Recognition of a DUF2203 protein by a helical minibinder

The surface covered by the starting binder was a largely helical face of a bacterial DUF2203 domain-containing protein, where small aliphatic side chains lay among arginines and glutamate. All structures and affinities described here came from computational prediction, and none was measured experimentally.

Target sequence: MRLFTVEEARAVLRTLLPEIGRMVAAARRAEQLERRIVAAARTAAKNGHMRDRIPPQDEAGPGELEELRSVLQASLRTIAAAGVEVKDLRRGLVDFPAERAGEVVYLCYEYGEPDIQSWHPADTGYAGRRPLSEF

Starting binder, 86 residues: SKEAAELIRIIMALIEVNGPDIMSEKLREKASKADTKSEEDISEEDVKAVIEYMSEEDLDVAYLAAKAIDKKAAKLFLKLAKKVKQ

Co-folded model of the target and the binder:
Amino acid sequence: MRLFTVEEARAVLRTLLPEIGRMVAAARRAEQLERRIVAAARTAAKNGHMRDRIPPQDEAGPGELEELRSVLQASLRTIAAAGVEVKDLRRGLVDFPAERAGEVVYLCYEYGEPDIQSWHPADTGYAGRRPLSEF
Amino acid sequence: SKEAAELIRIIMALIEVNGPDIMSEKLREKASKADTKSEEDISEEDVKAVIEYMSEEDLDVAYLAAKAIDKKAAKLFLKLAKKVKQ
């Protein structure tokens, strides 16, 4: 497991931001497509469509969903290869393993924040976020 | 499993589409708990626990959605629904 200093984590974050952005966009779009497919299935069931009928194949939803999941897999591999842990795909929550007072802790970042500004102990997770002033 | 994880995502989408007040509290609780797990940790038992609280109408909608998204997940869903509702 790679352990980051604050400065190393910030430098790696800057190089990964495009990938994290792609991950977030793909995750949000995939969720939207799944909701649309479920809504269409619900409408078909209510309007008397046969239960064994497949929704119209001319809609691109299932193909796009497969493509988005491929993008997510690639983004997750790239982020993981840098030693960064993804905690939430849609929010873009990522953790950088670090050391504080001889213990493993995590420098954390949520996509949209200006930079890494907080950390948390391993046992509390994100809920126990503390400012870097306490690091 | 990928198939079980896909089924949980479909059921979570169904909760959103129907509206949270329409779906039973137990169904929402079981689905949300499974959804917090990593994909490889979501099991057939997690799906069966959710199916137990699903209406026949919701089962039909989830099955139709699964057929459109992932045929392997749809086959799994049908198998588990028969076991739970028998």

The binder's first helix laid Ala13, Leu14 and Val17 against target Val38, while its Glu6 and Arg9 formed salt bridges with target Arg69 and Glu34, respectively. Its fourth helix contributed Val61, Leu64, Ala65 and Ile69, among others. Each round mutated the parent, the best design up to that point, and was compared with it.

Round 1 introduced E57S, and predicted affinity was far lower. Binder Glu57, in the fourth helix, had only grazed target Lys46, and the variant could not be placed reliably. Losing a negative charge near a basic surface may have mattered, but so faint a contact did not explain so large a loss.

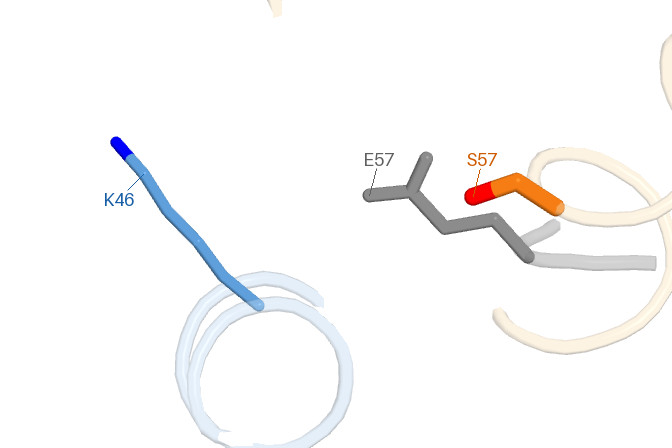
E57S near target Lys46, with the old side chain in gray, the new one in orange and target residues in blue. Only one of the repeated predictions is pictured each time, with dashes for its possible hydrogen bonds; the text goes by what most predictions agree on, which may be fewer bonds.

Round 2 combined R9G, I10W and V17L in the first helix, and predicted affinity decreased sharply. No dependable binding mode emerged. Glycine removed the side chain that had paired with target Glu34, while the other two mutations added bulk beside target Val38. Any of these could have been responsible.

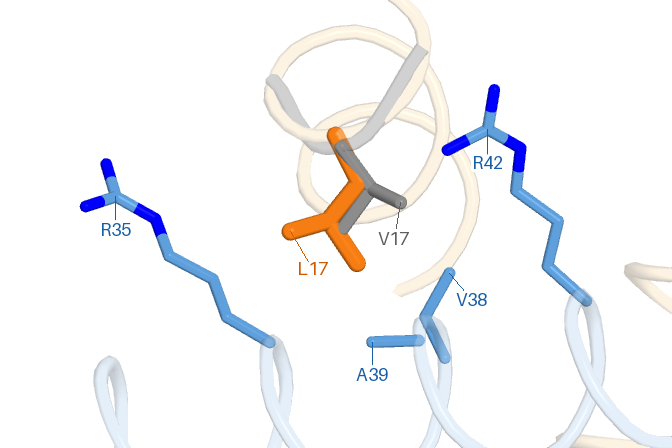
V17L with target Arg35, Val38, Ala39 and Arg42, the variant superimposed on the parent.

With E57Q, V61W, L64Y and K67Q in round 3, predicted affinity was again much lower. Binder Val61 had rested against target Ala41 and Arg42, and Leu64 against target Arg51. Aromatic rings may have been too large there, although the variant's position was uncertain and two charges had also been removed.

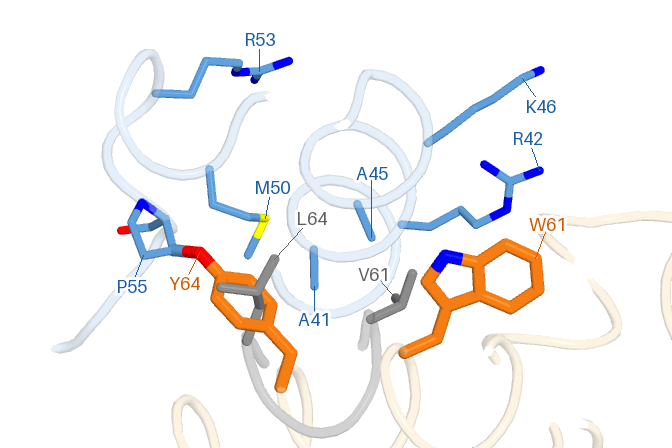
L64Y and V61W with nearby target residues, including Ala41, Arg42, Ala45 and Met50.

In round 4, I69Q decreased predicted affinity. Binder Ile69, in the fourth helix, had made hydrophobic contact with target Ile37 and Leu65. The variant had no well-defined placement, but a polar amide was plausibly a poor partner for these aliphatic side chains.

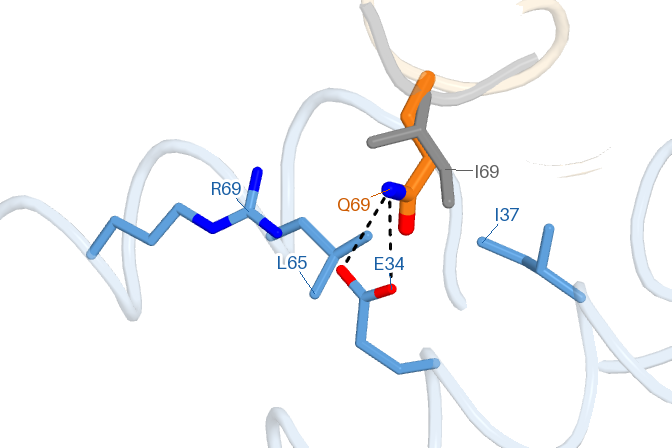
I69Q with target Glu34, Ile37, Leu65 and Arg69.

Round 5 brought together A13S, L14F, E16K and L64M, giving a far lower predicted affinity. The first three altered the helix face lying on target Arg35 and Val38, adding polarity, bulk and positive charge, while the last replaced the leucine against target Arg51. With the modelled complex unreliable, their effects could not be separated.

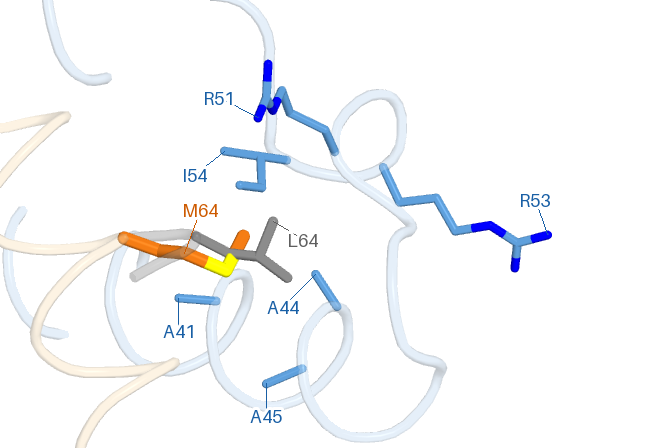
L64M with target Ala41, Ala44, Ala45, Arg51, Arg53 and Ile54.

Round 6 tested A13L, and predicted affinity increased. Leucine kept the alanine's contacts with target Arg35 and Val38 and also reached Glu34, probably covering more of the nonpolar stems of the charged residues. Binder Asn18 gained a hydrogen bond to the backbone of target Val38. In the fourth helix, Ala68 moved from target Pro55 to Ile37, Ile69 met target Glu34, and Ala65 loosened from target Val38. This variant became the parent.

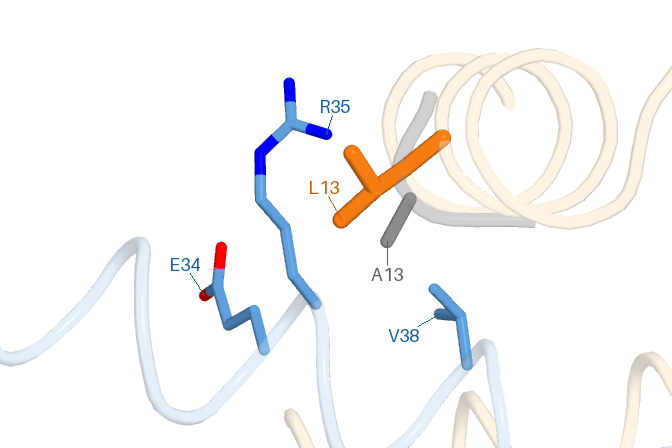
A13L with target Glu34, Arg35 and Val38.

Predicted affinity decreased greatly in round 7, which combined R9K, D21Y and A65I. Binder Arg9 and the loop residue Asp21 had formed salt bridges with target Glu34 and Arg42, respectively. Lysine preserved a charge, but tyrosine did not, and isoleucine may have crowded the space that Ala65 occupied near target Val38. The prediction settled on no clear arrangement.

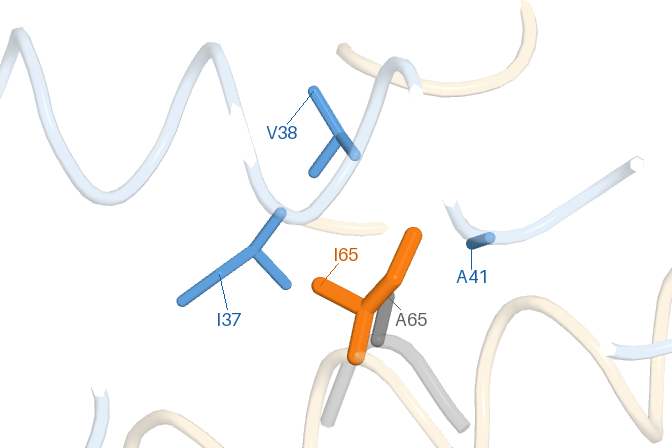
A65I with target Ile37, Val38 and Ala41, the variant superimposed on the parent.

S38E, in round 8, left predicted affinity essentially unchanged. Neither serine nor glutamate at this binder loop position touched the target consistently. Binder Ile69 regained contact with target Leu65, without evident benefit, and the parent was retained.

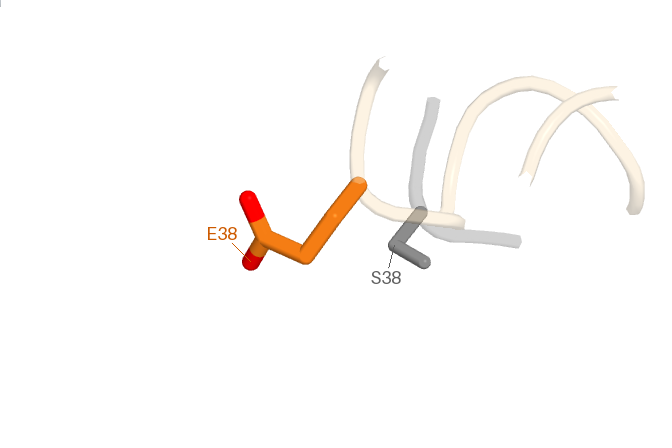
S38E, with no target residue close enough to be drawn.

Round 9 tried I69F, for which predicted affinity was far lower. Binder Ile69 had lain against target Glu34 and Ile37, with its backbone hydrogen-bonded to target Arg69. Phenylalanine left the binding mode unresolved. Taken with the glutamine result, this suggested that the site required a particular shape as well as nonpolar character.

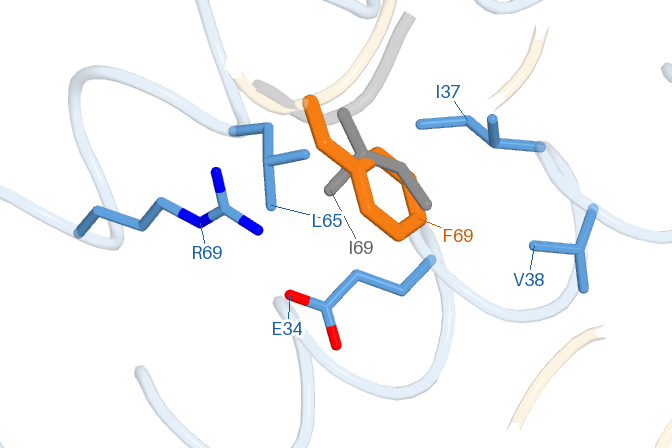
I69F with target Glu34, Ile37, Val38, Leu65 and Arg69.

After K67E in round 10, predicted affinity was about the same. The fourth-helix lysine had merely brushed target Arg51 and Asp52, and glutamate made no lasting contact, consistent with a peripheral position. Binder Leu64 gained contact with target Ile54, and binder Asp70 a salt bridge with target Arg69, but the mutation was not kept.

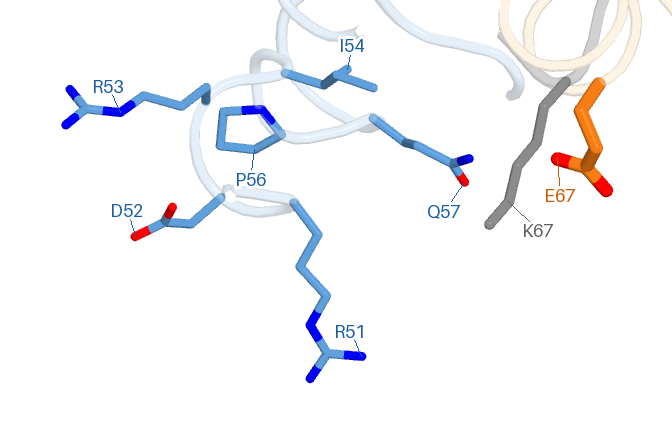
K67E with nearby target residues, including Arg51, Asp52, Arg53 and Ile54.

Round 11 combined K2F, L13A, E40Q and L64N, and predicted affinity was higher. The binder shifted on the target, and two positions that had lacked regular contacts became engaged. Phe2, at the start of the first helix, settled on target Val86 and Leu89, hydrophobic partners suited to an aromatic ring. Gln40, in a loop, lay against target Lys87 and hydrogen-bonded to it, including a link between the two backbones. Binder Arg9 also reached target Glu31 and Arg90.

Other contacts were surrendered. Binder Asn64 lost the leucine's hold on target Ala44, Ala45 and Arg51, the restored Ala13 no longer reached target Glu34, and Val17 left target Arg35 and Val38. Binder Asn18 also lost its bond to the Val38 backbone. The new contacts along the target's strand apparently outweighed these losses, though no single mutation could be credited. All four passed into the new parent.

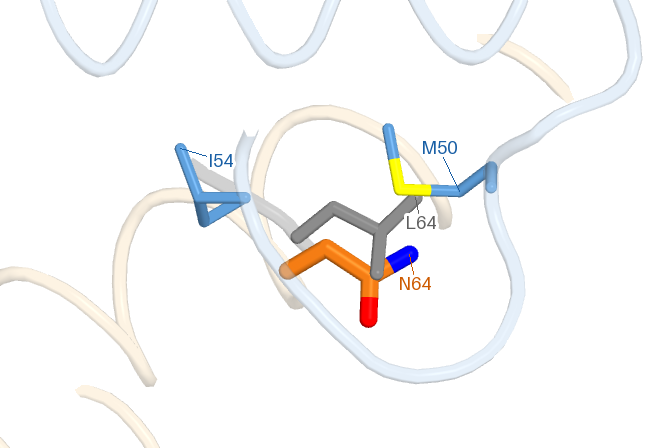
L64N with target Met50 and Ile54, the parent superimposed on the variant's pose.

In round 12, E6N, E16D, N18D and A65L together produced a large decrease in predicted affinity. Binder Glu6 had sat near the like-charged target Glu34, so neutralizing it might have helped. However, the set also shortened the partner of target Arg35, altered the side chain hydrogen-bonded to target Arg42 and enlarged the alanine against target Val38. No trustworthy structure showed which mattered.

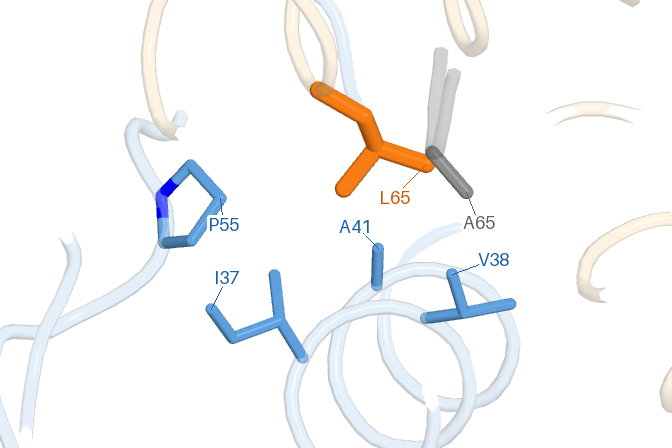
A65L with target Ile37, Val38, Ala41 and Pro55.

Round 13 introduced I10L, D35Q and I69E, and predicted affinity was much lower. Binder Ile10 had rested on target Val38, while Asp35, in the second helix, had lightly touched target Arg90 and Arg91. Glutamate at binder position 69 would have placed a charge beside target Ile37 and Glu34. That was a plausible liability, but it was not isolated, and the variant's placement was doubtful.

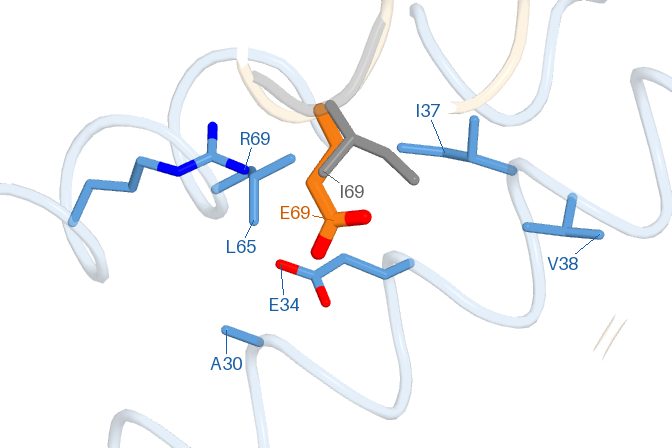
I69E with target residues including Glu34, Ile37, Leu65 and Arg69, the variant superimposed on the parent.

The mutations of round 14, E16M, Q40K and I69L, decreased predicted affinity steeply. Methionine could not sustain the salt bridge to target Arg35, lysine would have faced the like charge of target Lys87, and leucine changed the branching next to target Ile37. These remained possible causes, since the complex was poorly defined.

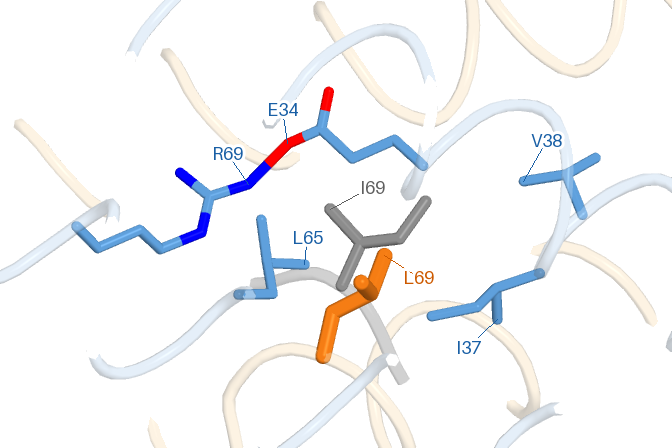
I69L with target Glu34, Ile37, Val38, Leu65 and Arg69.

For F2R, I10E, A65N and I69V in round 15, predicted affinity was far lower. The first three put charged or polar groups where nonpolar ones had met target Val86, Leu89 and Val38, and valine shortened the side chain against target Ile37. A general loss of hydrophobic contact was a reasonable reading, although no reliable pose was obtained.

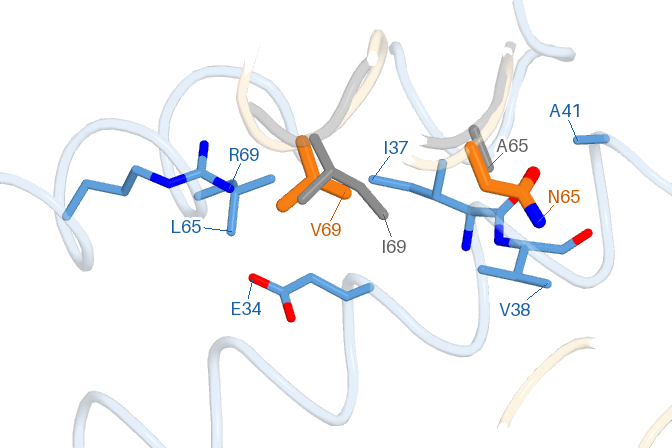
I69V and A65N with target residues including Ile37, Val38 and Ala41, the variant superimposed on the parent.

Round 16 tested E56D, with no appreciable change in predicted affinity. This fourth-helix position kept its charge and stayed clear of the target with either side chain. The parent remained as it was.

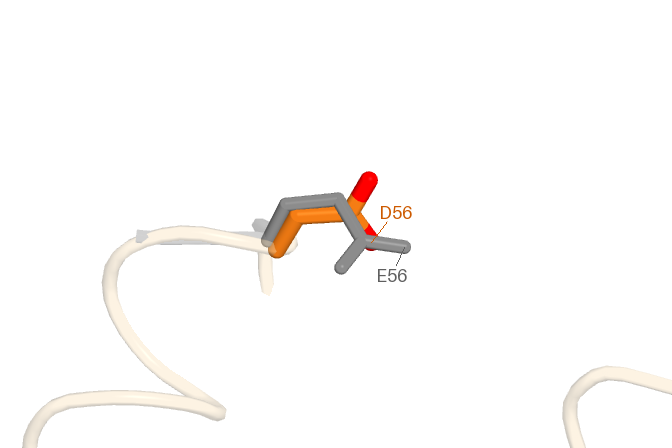
E56D, with no target residue near enough to be shown.

With E16K alone in round 17, predicted affinity decreased sharply. Binder Glu16 had formed a salt bridge with target Arg35. Lysine found a new partner in target Glu31 but stayed close to the arginine, now a like charge. Binder Phe2 moved from target Val86 and Leu89 to Arg69, and binder Arg9 lost contact with target Glu31. The replacement salt bridge apparently could not offset the repulsion and the displaced ring.

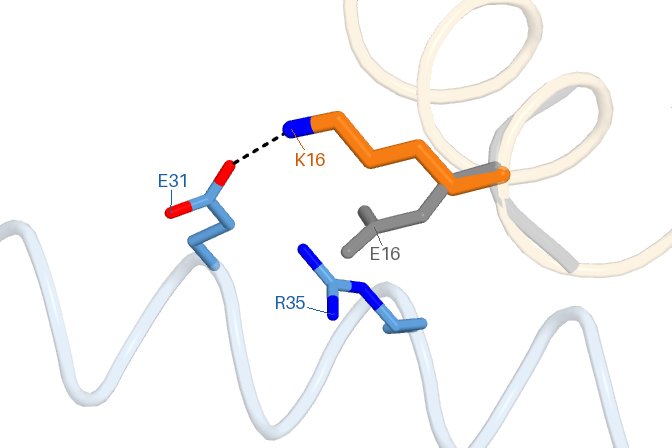
E16K with target Glu31 and Arg35, the parent superimposed on the variant's pose.

Round 18 introduced L14H, and predicted affinity was much lower. Binder Leu14 had fitted against target Val38 and Arg42, whereas histidine only skimmed the valine. Binder Ile10, Phe2 and Arg9 lost contact with target Val38, Val86 and Glu31, respectively, although Asn18 leaned onto target Arg42. A flat, polar ring at this central position seemed to unseat much of the first helix.

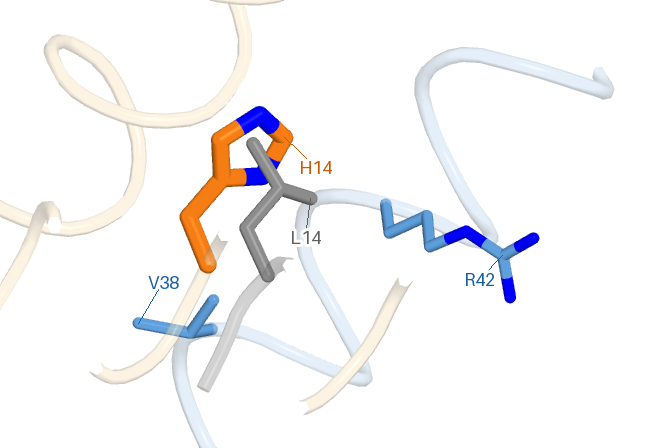
L14H with target Val38 and Arg42.

In round 19, P20E, S32A and S38E together increased predicted affinity, and all were kept. Binder positions 20 and 32, in a loop and the second helix, had no persistent target contact before or after. Binder Ser38 had by now come to rest on target Lys87. Glutamate extended that contact to target Leu93 and Tyr126 and hydrogen-bonded to the Tyr126 backbone, despite lying near the like-charged target Asp95. S38E had been neutral in round 8, so the intervening shift may have brought these partners within reach. Indirect effects of the other two mutations could not be excluded.

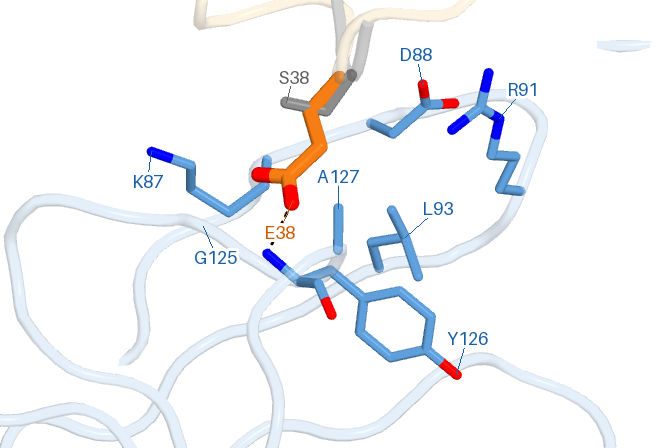
S38E with target residues including Lys87, Asp88, Leu93 and Tyr126.

This variant was the best design overall, with a confidently modelled interface and a far higher predicted affinity than the starting binder. It carried K2F, P20E, S32A, S38E, E40Q and L64N.

Final binder: SFEAAELIRIIMALIEVNGEDIMSEKLREKAAKADTKEEQDISEEDVKAVIEYMSEEDLDVAYNAAKAIDKKAAKLFLKLAKKVKQ

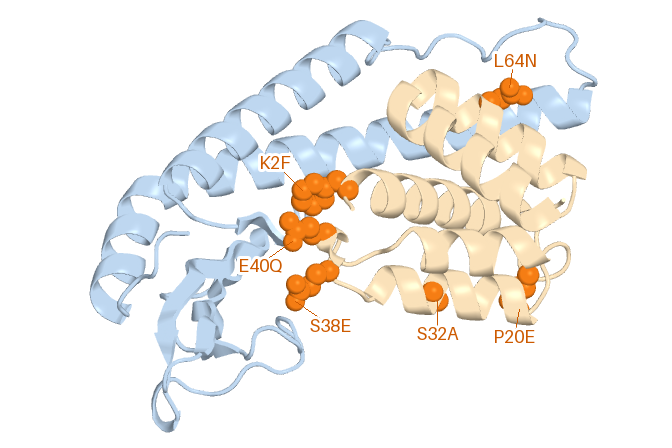
The whole final complex, with the target in pale blue, the binder in pale orange and side chains that differ from the start as orange spheres.

The predictions favored a compact aliphatic core around target Val38 and its neighbors, supplied by binder Ile10, Ala13, Leu14, Val17, Val61, Ala65 and Ile69. Leucine was preferred to histidine at position 14, and isoleucine to glutamine or phenylalanine at 69. Position 13 accepted extra bulk, as leucine, in the earlier pose. Around this core, the favored design matched the target's charges: binder Glu16 with target Arg35, Arg9 with target Glu34, and Glu57 and the polar Asn18 with target Arg42.

The predictions also favored extending the interface to the target's strand and adjoining loops, though the evidence came from combined mutations. Binder Phe2 provided an aromatic ring against target Leu76, Val86 and Leu89. Glu38, Glu39, Gln40 and Asp41 formed an acidic, polar loop that bonded to the backbone and side chain of target Lys87, while binder Asp35 and Glu39 paired with target Arg90. The changes to avoid, according to these predictions, were polar or ill-fitting groups in the aliphatic core, a positive charge facing target Arg35, and serine in place of binder Glu57.